Target, the anti-sigma factor antagonist from Ichthyocystis: MGWTEGIEDGAYVVHLSDRLDGASASDFERVVTLVADGNHTKVILDMSDLMYISSAGLRVILLLGKKVRSMKGVLVLAALSNMVHEIFDVSGFLSLFPIANNLEEAKKICSDDGE

Starting nanobody: QVKLEESGGGLVQAGGSLRLSCAASGRTSLIGSMGWFRQTPGKERELVAAIESNTGTTHYADSVKGRFTISRDNAKSTVYLQMNSLKPEDTAVYYCAARYYLSPPDYWGPGTQVTVSS

Structure prediction before any mutation:
């Protein structure tokens, strides 16, 4: 139950919750297949309810980001908590993805013209 | 598509200063970092300075630390290279570059010549 997904304003939005570690990270890896099969090129991870992420979780986000990039799309990370932001900082992840303060800002990034 | 346009190059005497500007246009929200590279004839382009979009973290080549400063405007669409205490070995074509997230540099400006005379 660590995540839900749907289409919101033309973007594929994934709502993360609780923890992305161990078994929950392994389950979350299915999102890569869902994005590829659905040809979703505008993807947002809403992290507002995400309390923690491990190295296993970071690996899946990187895999997802590379998949979306290979499809000429964009993966935006939104609403990082202070704890998750710090984990990204020390892991070097802050430079890898567009980061938005909230879901609405992330949607604006996804709708940006100039493809 | 991102388009980069440099300005500010030219001829200057050793010990002098120049300020380069690079304006980015197009889909700039996907730019993860911007920076400057330089190239002299017969050598590969080398990184001079870079600034990360999300953090504002800067990186400099050892040969320019303390003399050059990279900065950006509030909209993060223009970056600047303040070049102080210029030396003849800084003579090169300076290229603005922009890198999308998760990618090597994707976009380059046409380059601007900086010539430092003795």

The site includes a target loop running from Leu94 to Ile99, a helix bearing Gly65 and Arg69, nearby Lys72 and Val74, and the stretch from Ile109 to the acidic tail. Numbering is sequential along each chain, not an antibody scheme. All structures here are predicted, and the binding outcomes are computed from them, not measured. Each step makes substitutions in the best nanobody so far, the incumbent.

Step 1. Is binding diminished by changing tyrosine 101 to phenylalanine and proline 105 to aspartate, both in CDR3?

Prediction: No, it is enhanced, and this variant becomes the incumbent. Phe101 lies against target Ser95, Leu96, Phe97 and Pro98, as the tyrosine does, while neither residue at 105 makes lasting contact. A ring without a hydroxyl may suit this largely nonpolar patch, but either substitution could be responsible.

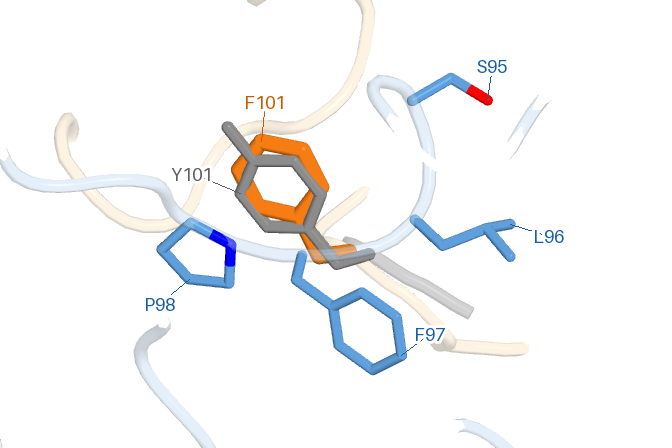
Tyrosine 101 to phenylalanine beside target Ser95 to Pro98, with the old side chain gray, the new one orange and target residues blue, as in all close-ups. Here and below, any dashes link polar atoms that lie close in one sampled model; some don't hold up in repeat predictions, and the text doesn't count them.

Step 2. Are serine 29 to alanine in CDR1 and leucine 102 to aspartate in CDR3 tolerated without loss of affinity?

Prediction: No, affinity is lost. Ala29 still touches target Ile109. Leu102 nestles against target Gly65, Leu96 and Phe97, whereas Asp102 makes only a backbone hydrogen bond to target Arg69. Giving up that hydrophobic packing is the likelier cost.

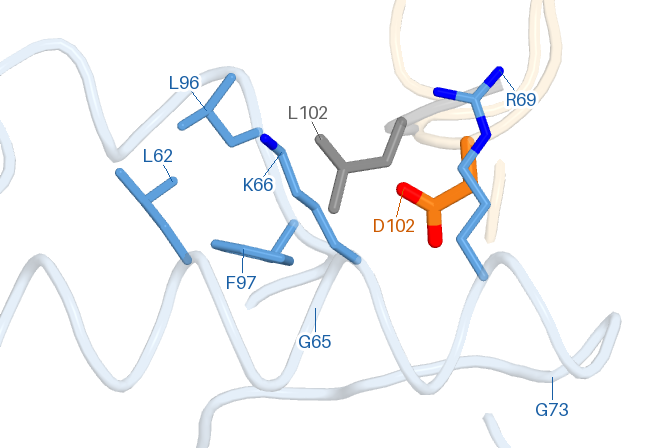
Leucine 102 to aspartate near target Gly65, Arg69, Leu96 and Phe97.

Step 3. Is the nanobody improved by serine 29 to histidine, asparagine 54 to methionine, phenylalanine 101 to tyrosine and leucine 102 to phenylalanine?

Prediction: It appears not; binding worsens greatly, and no reliable complex emerges. In the incumbent, Asn54 of CDR2 hydrogen-bonds to the target backbone at Leu94 and Phe97, which methionine's side chain cannot mimic. The larger residues at 29 and 102 may also fit poorly.

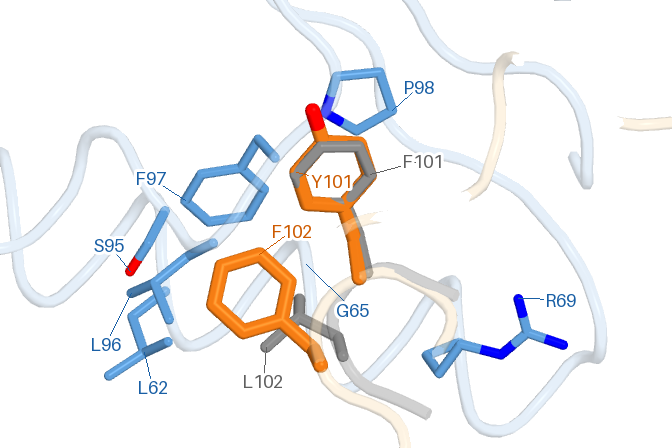
Leucine 102 to phenylalanine and phenylalanine 101 to tyrosine, overlaid on the earlier pose near target Arg69 and Ser95 to Pro98.

Step 4. Would a variant with glutamate 52 to arginine, asparagine 54 to phenylalanine, phenylalanine 101 to methionine and leucine 102 to tyrosine beat the incumbent?

Prediction: Probably not; it would fall far short, and its placement is uncertain. Glu52 only grazes target Ser95, but the other three positions all grip the target's Leu94 loop, so changing them together plausibly undermines that hold.

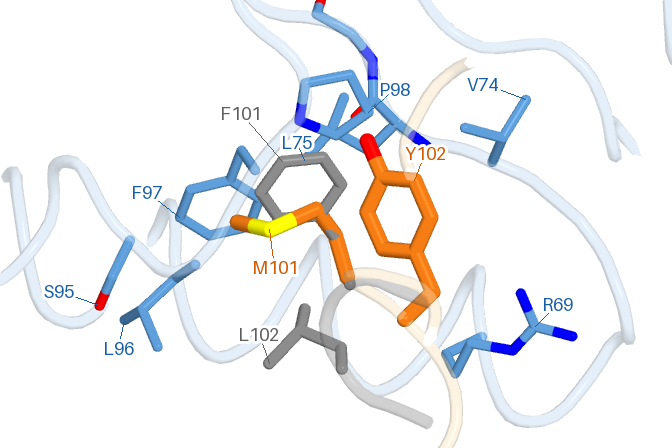
Leucine 102 to tyrosine and phenylalanine 101 to methionine, overlaid on the earlier pose near target Val74 and Ser95 to Pro98.

Step 5. Is binding diminished by serine 29 to tyrosine, leucine 30 to threonine, asparagine 54 to tyrosine and phenylalanine 101 to tyrosine?

Prediction: Yes, it is diminished. Tyr29 covers target Val74 as well as Ile109, but Thr30 loses leucine's contact with Val74. Tyr54 trades the backbone bonds for a hydrogen bond to target His85 and packing against Leu94 and Ile99. Tyr101 keeps its position's contacts, and the nanobody's Tyr100 now reaches target Arg69. The new contacts apparently fail to repay what is lost.

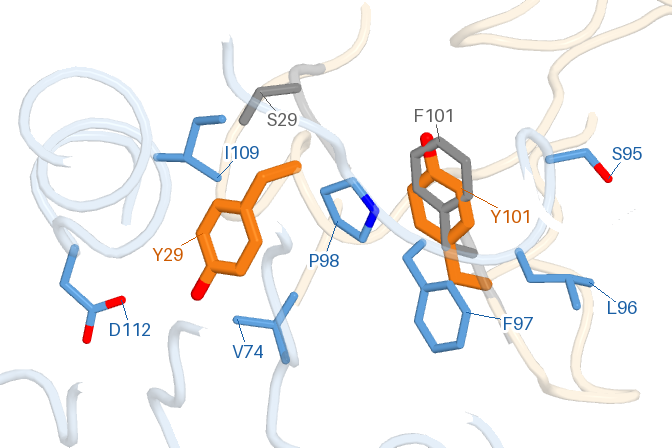
Phenylalanine 101 to tyrosine and serine 29 to tyrosine, with target Val74, Ser95 to Pro98 and Ile109.

Step 6. Does affinity survive leucine 30 to lysine, glutamate 52 to threonine, threonine 55 to tyrosine and leucine 102 to glutamine?

Prediction: No, it falls sharply, and the nanobody cannot be placed with confidence. Both leucines give way to polar side chains, probably poor partners for target Val74, Leu96 and Phe97. A bulky ring also replaces Thr55, which rests on target Leu94.

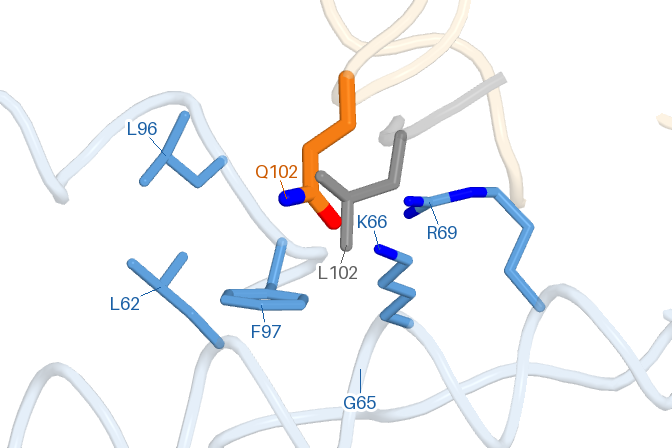
Leucine 102 to glutamine near target Gly65, Leu96 and Phe97.

Step 7. Is the nanobody improved by glycine 26 to histidine, serine 29 to asparagine, asparagine 54 to serine and aspartate 106 to tyrosine?

Prediction: It appears so, and this variant is the new incumbent. Asn29 keeps the contact with target Ile109, adds a hydrogen bond to its backbone and touches Asp112. Ser54 retains the bond to the backbone of target Phe97, though not Leu94. The nanobody's Arg27 gains a bond to the backbone of target Lys72, while positions 26 and 106 stay clear of the target. Firmer CDR1 anchoring is a plausible cause, though no substitution is tested alone.

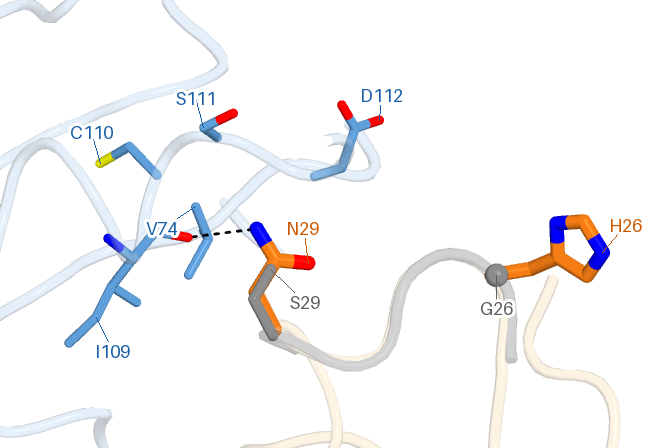
Serine 29 to asparagine and glycine 26 to histidine near target Ile109 to Asp112, with the old nanobody overlaid on the new pose.

Step 8. Assuming it were built, would a variant with asparagine 29 to serine and serine 54 to lysine outdo the incumbent?

Prediction: Probably not; it would trail badly, with no dependable binding mode. The hydrogen bonds to the target backbone at Ile109 and Phe97 are both at stake. Since earlier incumbents dock with Ser29, the long, charged lysine is the stronger suspect.

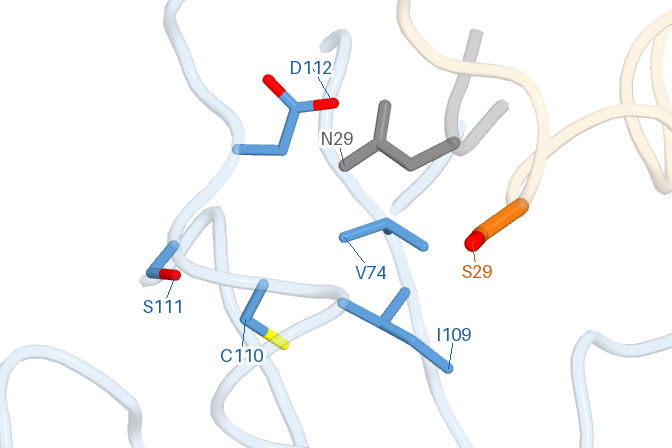
Asparagine 29 to serine near target Val74 and Ile109 to Asp112.

Step 9. Is binding diminished by threonine 55 to asparagine and tyrosine 100 to phenylalanine?

Prediction: Yes, severely, and the modelled complex is unreliable. In the incumbent, Thr55 sits against target Leu94 and Ser95, and Tyr100 against target Arg69. The variant removes threonine's methyl group and tyrosine's hydroxyl, and either could matter.

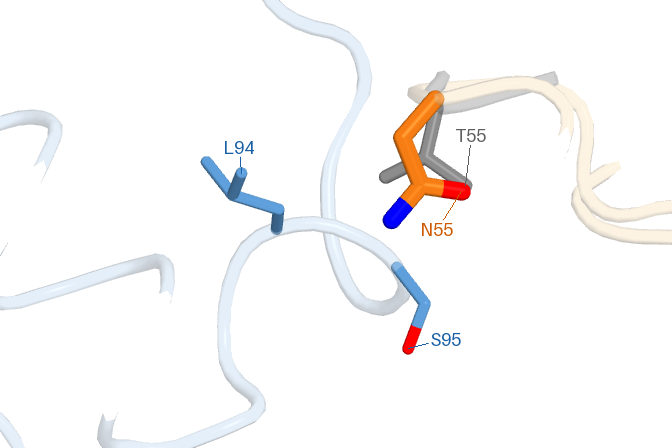
Threonine 55 to asparagine beside target Leu94 and Ser95.

Step 10. Are arginine 27 to tyrosine, threonine 55 to leucine, phenylalanine 101 to leucine and leucine 102 to tyrosine tolerated?

Prediction: No, much affinity is lost, and no convincing arrangement is found. Tyrosine cannot reproduce the salt bridge from Arg27 to target Asp112. The other substitutions reshape the surface meeting target Leu94 to Pro98, where hydrophobicity alone may not ensure a fit.

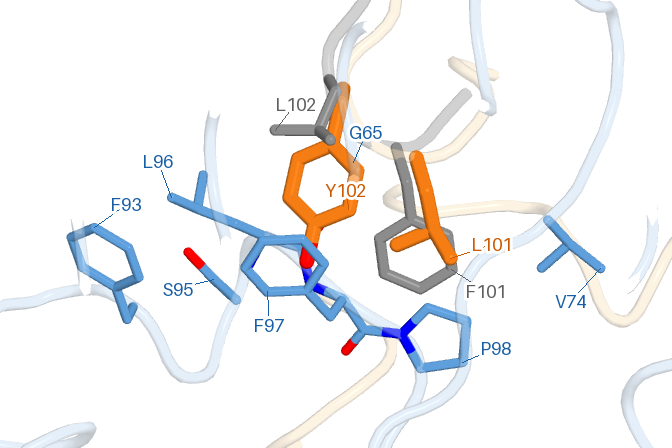
Leucine 102 to tyrosine and phenylalanine 101 to leucine, overlaid on the earlier pose near target Gly65 and Ser95 to Pro98.

Step 11. Do leucine 30 to isoleucine and tyrosine 100 to phenylalanine improve the nanobody?

Prediction: It appears not; binding is far weaker, and the docking is doubtful. Isoleucine branches closer to the backbone and may meet target Val74 less well than leucine. Phe100, at the position facing target Arg69, is shared with step 9, which hints that the hydroxyl matters without proving it.

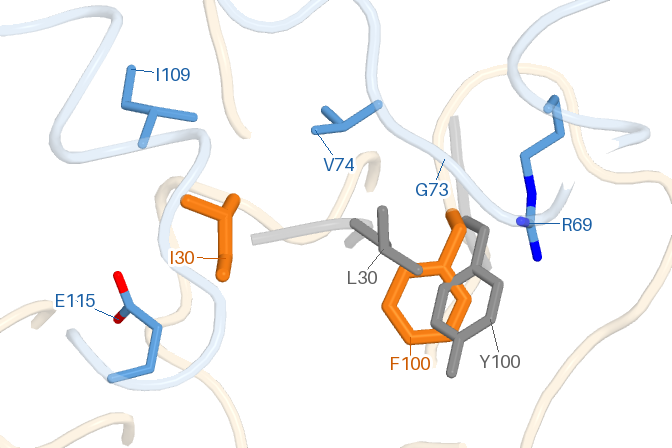
Leucine 30 to isoleucine and tyrosine 100 to phenylalanine, overlaid on the earlier pose near target Arg69, Val74 and Ile109.

Step 12. Would a variant with serine 53 to threonine in CDR2 and serine 103 to glycine in CDR3 beat the incumbent?

Prediction: Most likely, yes, and it takes over as incumbent. Local contacts do not explain this: position 53 has no lasting partner, and 103 only brushes target Arg69, before and after. The difference appears in CDR1, where Thr28 now hydrogen-bonds to the target backbone at Asp113 and Gly114 and rests against Gly114. The substitutions may act indirectly, by letting the loops settle differently.

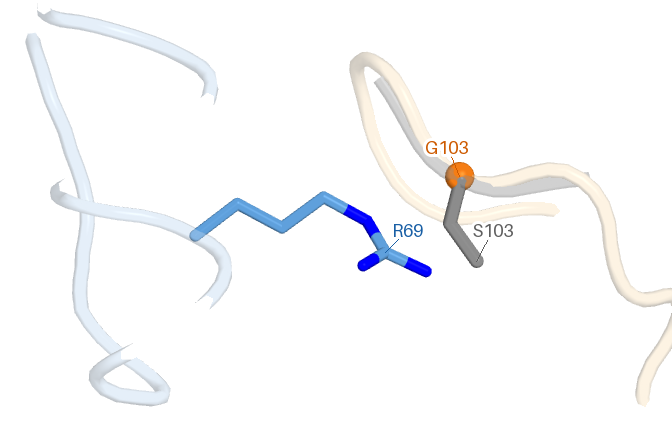
Serine 103 to glycine beside target Arg69.

Step 13. Is binding diminished by histidine 26 to glycine, serine 54 to asparagine, phenylalanine 101 to tyrosine and glycine 103 to serine?

Prediction: Yes, greatly. Asn54 regains its bond to the backbone of target Leu94, Ser103 leans on target Arg69, and Tyr101 packs as phenylalanine does. CDR1, however, loosens. The backbone bond that His26 now makes with target Gly114 disappears, as do those pairing the nanobody's Arg27 and Thr28 with the backbone of target Asp113, and Arg27's bond to Lys72. These losses probably outweigh the gains.

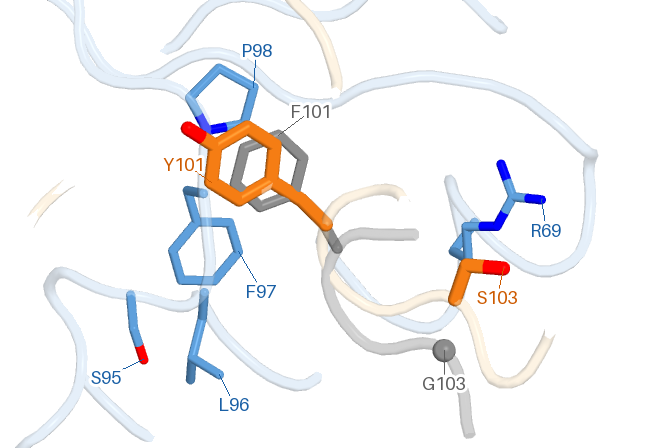
Phenylalanine 101 to tyrosine and glycine 103 to serine near target Arg69 and Ser95 to Pro98.

Step 14. Are serine 54 to glutamate and proline 104 to serine tolerated without loss of affinity?

Prediction: No, affinity drops steeply, leaving no trustworthy complex. Ser54 bonds to the backbone of target Phe97, where a longer, charged side chain may fit badly. Pro104 scarcely meets target Arg69, but its rigidity could help shape CDR3.

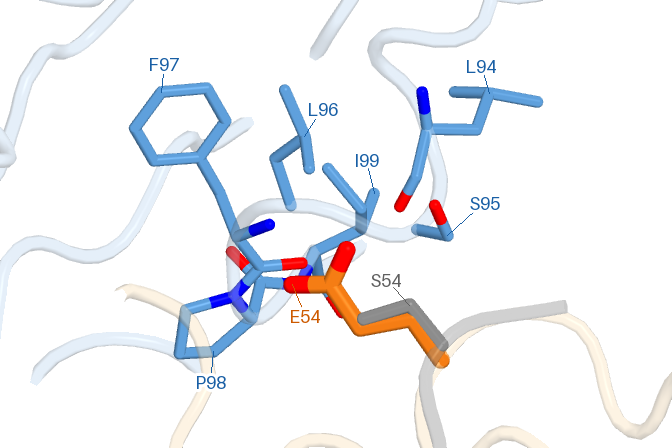
Serine 54 to glutamate, overlaid on the earlier pose beside target Leu94 to Ile99.

Step 15. Is the nanobody improved by threonine 55 to arginine and leucine 102 to isoleucine?

Prediction: It appears not; binding is much worse and the orientation uncertain. Arginine brings bulk and charge to the contact with target Leu94 and Ser95. Isoleucine, despite matching leucine in size, may disturb the packing on target Gly65, Leu96 and Phe97 or the backbone bond to Arg69.

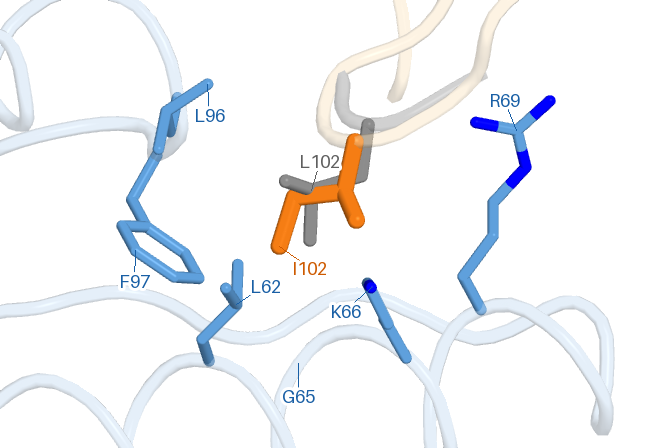
Leucine 102 to isoleucine near target Gly65, Arg69, Leu96 and Phe97.

Step 16. If built, would a variant with arginine 27 to leucine and proline 104 to phenylalanine surpass the incumbent?

Prediction: Probably not; it would fall far behind, without a credible docked structure. Leucine's side chain cannot replace arginine's hydrogen bond to the backbone of target Lys72, and it offers no positive charge to the acidic tail. Losing the proline may also alter CDR3.

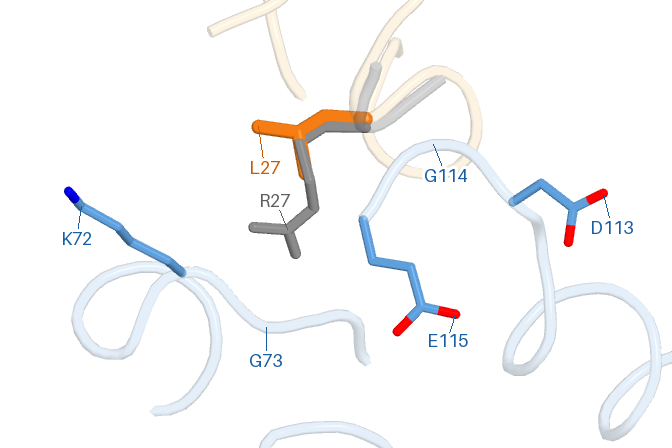
Arginine 27 to leucine near target Lys72 and Asp113 to Glu115.

Step 17. Is binding diminished by arginine 27 to phenylalanine, threonine 55 to alanine, leucine 102 to methionine and glycine 103 to leucine?

Prediction: Yes, heavily, and the nanobody's position is unresolved. Phe27 lacks arginine's hydrogen-bonding group, Ala55 offers target Leu94 less surface, and Met102 and Leu103 reshape CDR3 beside target Arg69. The blame cannot be apportioned.

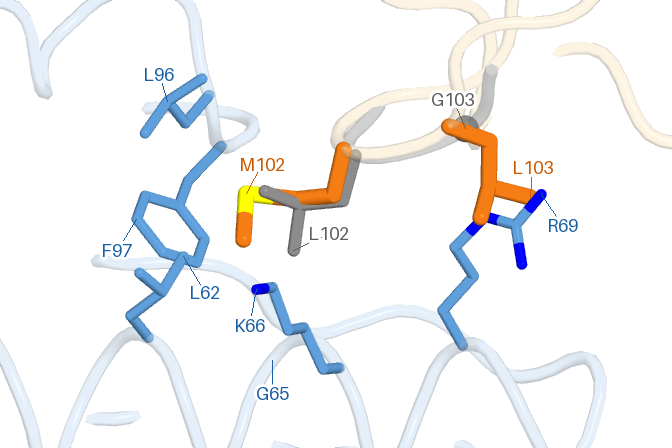
Leucine 102 to methionine and glycine 103 to leucine, overlaid on the earlier pose near target Gly65, Arg69 and Leu96.

Step 18. Is affinity preserved with histidine 26 to glycine, serine 54 to tyrosine, threonine 55 to glycine and phenylalanine 101 to tyrosine?

Prediction: No, the loss is large. Tyr54 again reaches target His85, Leu94 and Ile99 but gives up the backbone bond to Phe97. Gly55 makes no lasting contact, and Tyr101 keeps the usual packing. Gly26 only skims target Gly114, and the nanobody's Arg27 and Thr28 lose their bonds to target Asp113. As in step 13, Gly26 and Tyr101 accompany a weaker hold on the tail, a likely part of the cost.

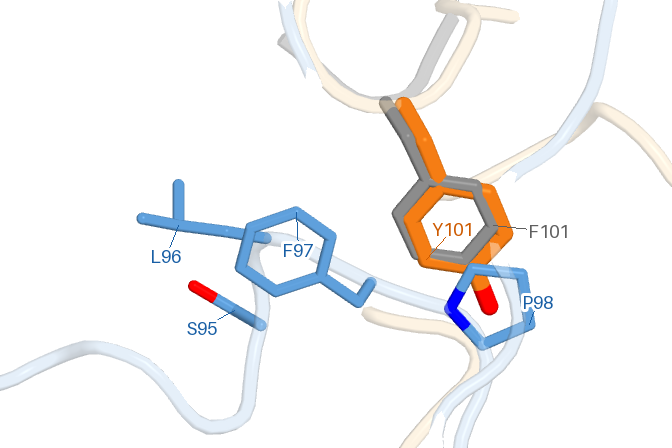
Phenylalanine 101 to tyrosine beside target Ser95 to Pro98.

The best design is the incumbent from step 12, which carries the substitutions of steps 1, 7 and 12. Its modelled interface is confident, and it is predicted to bind far better than the starting nanobody.

Final sequence: QVKLEESGGGLVQAGGSLRLSCAASHRTNLIGSMGWFRQTPGKERELVAAIETSTGTTHYADSVKGRFTISRDNAKSTVYLQMNSLKPEDTAVYYCAARYFLGPDYYWGPGTQVTVSS

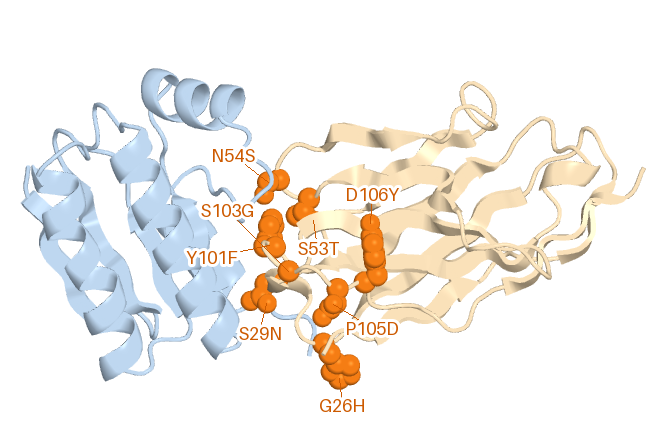
The final complex, with the target pale blue, the nanobody pale orange and side chains that differ from the start as orange spheres.

For this target, the predictions favor a nanobody that combines close packing with hydrogen bonds to exposed target backbone. CDR3 supplies most of the packing, with an aromatic Phe101 on target Ser95 to Pro98 and an aliphatic Leu102 against target Gly65, Leu96 and Phe97. In CDR2, small hydroxyl side chains are favored: Ser54 bonds to the backbone of target Phe97, and Thr55 rests on Leu94 and Ser95. In CDR1, His26, Arg27 and Thr28 pair with the target's tail at Asp113 and Gly114, and Arg27 also reaches the backbone of Lys72. The polar Asn29 bonds to the target backbone at Ile109 and Cys110, and the hydrophobic Leu30 covers target Val74.

The predictions disfavor bulky or charged residues at nanobody positions 54 and 55, nonpolar or aromatic replacements for Arg27, and even conservative swaps of Leu30, Thr55, Tyr100 or Leu102. Because substitutions always come in groups, these preferences are inferences, but they suggest keeping the packing intact and avoiding anything that loosens CDR1 from the target's tail.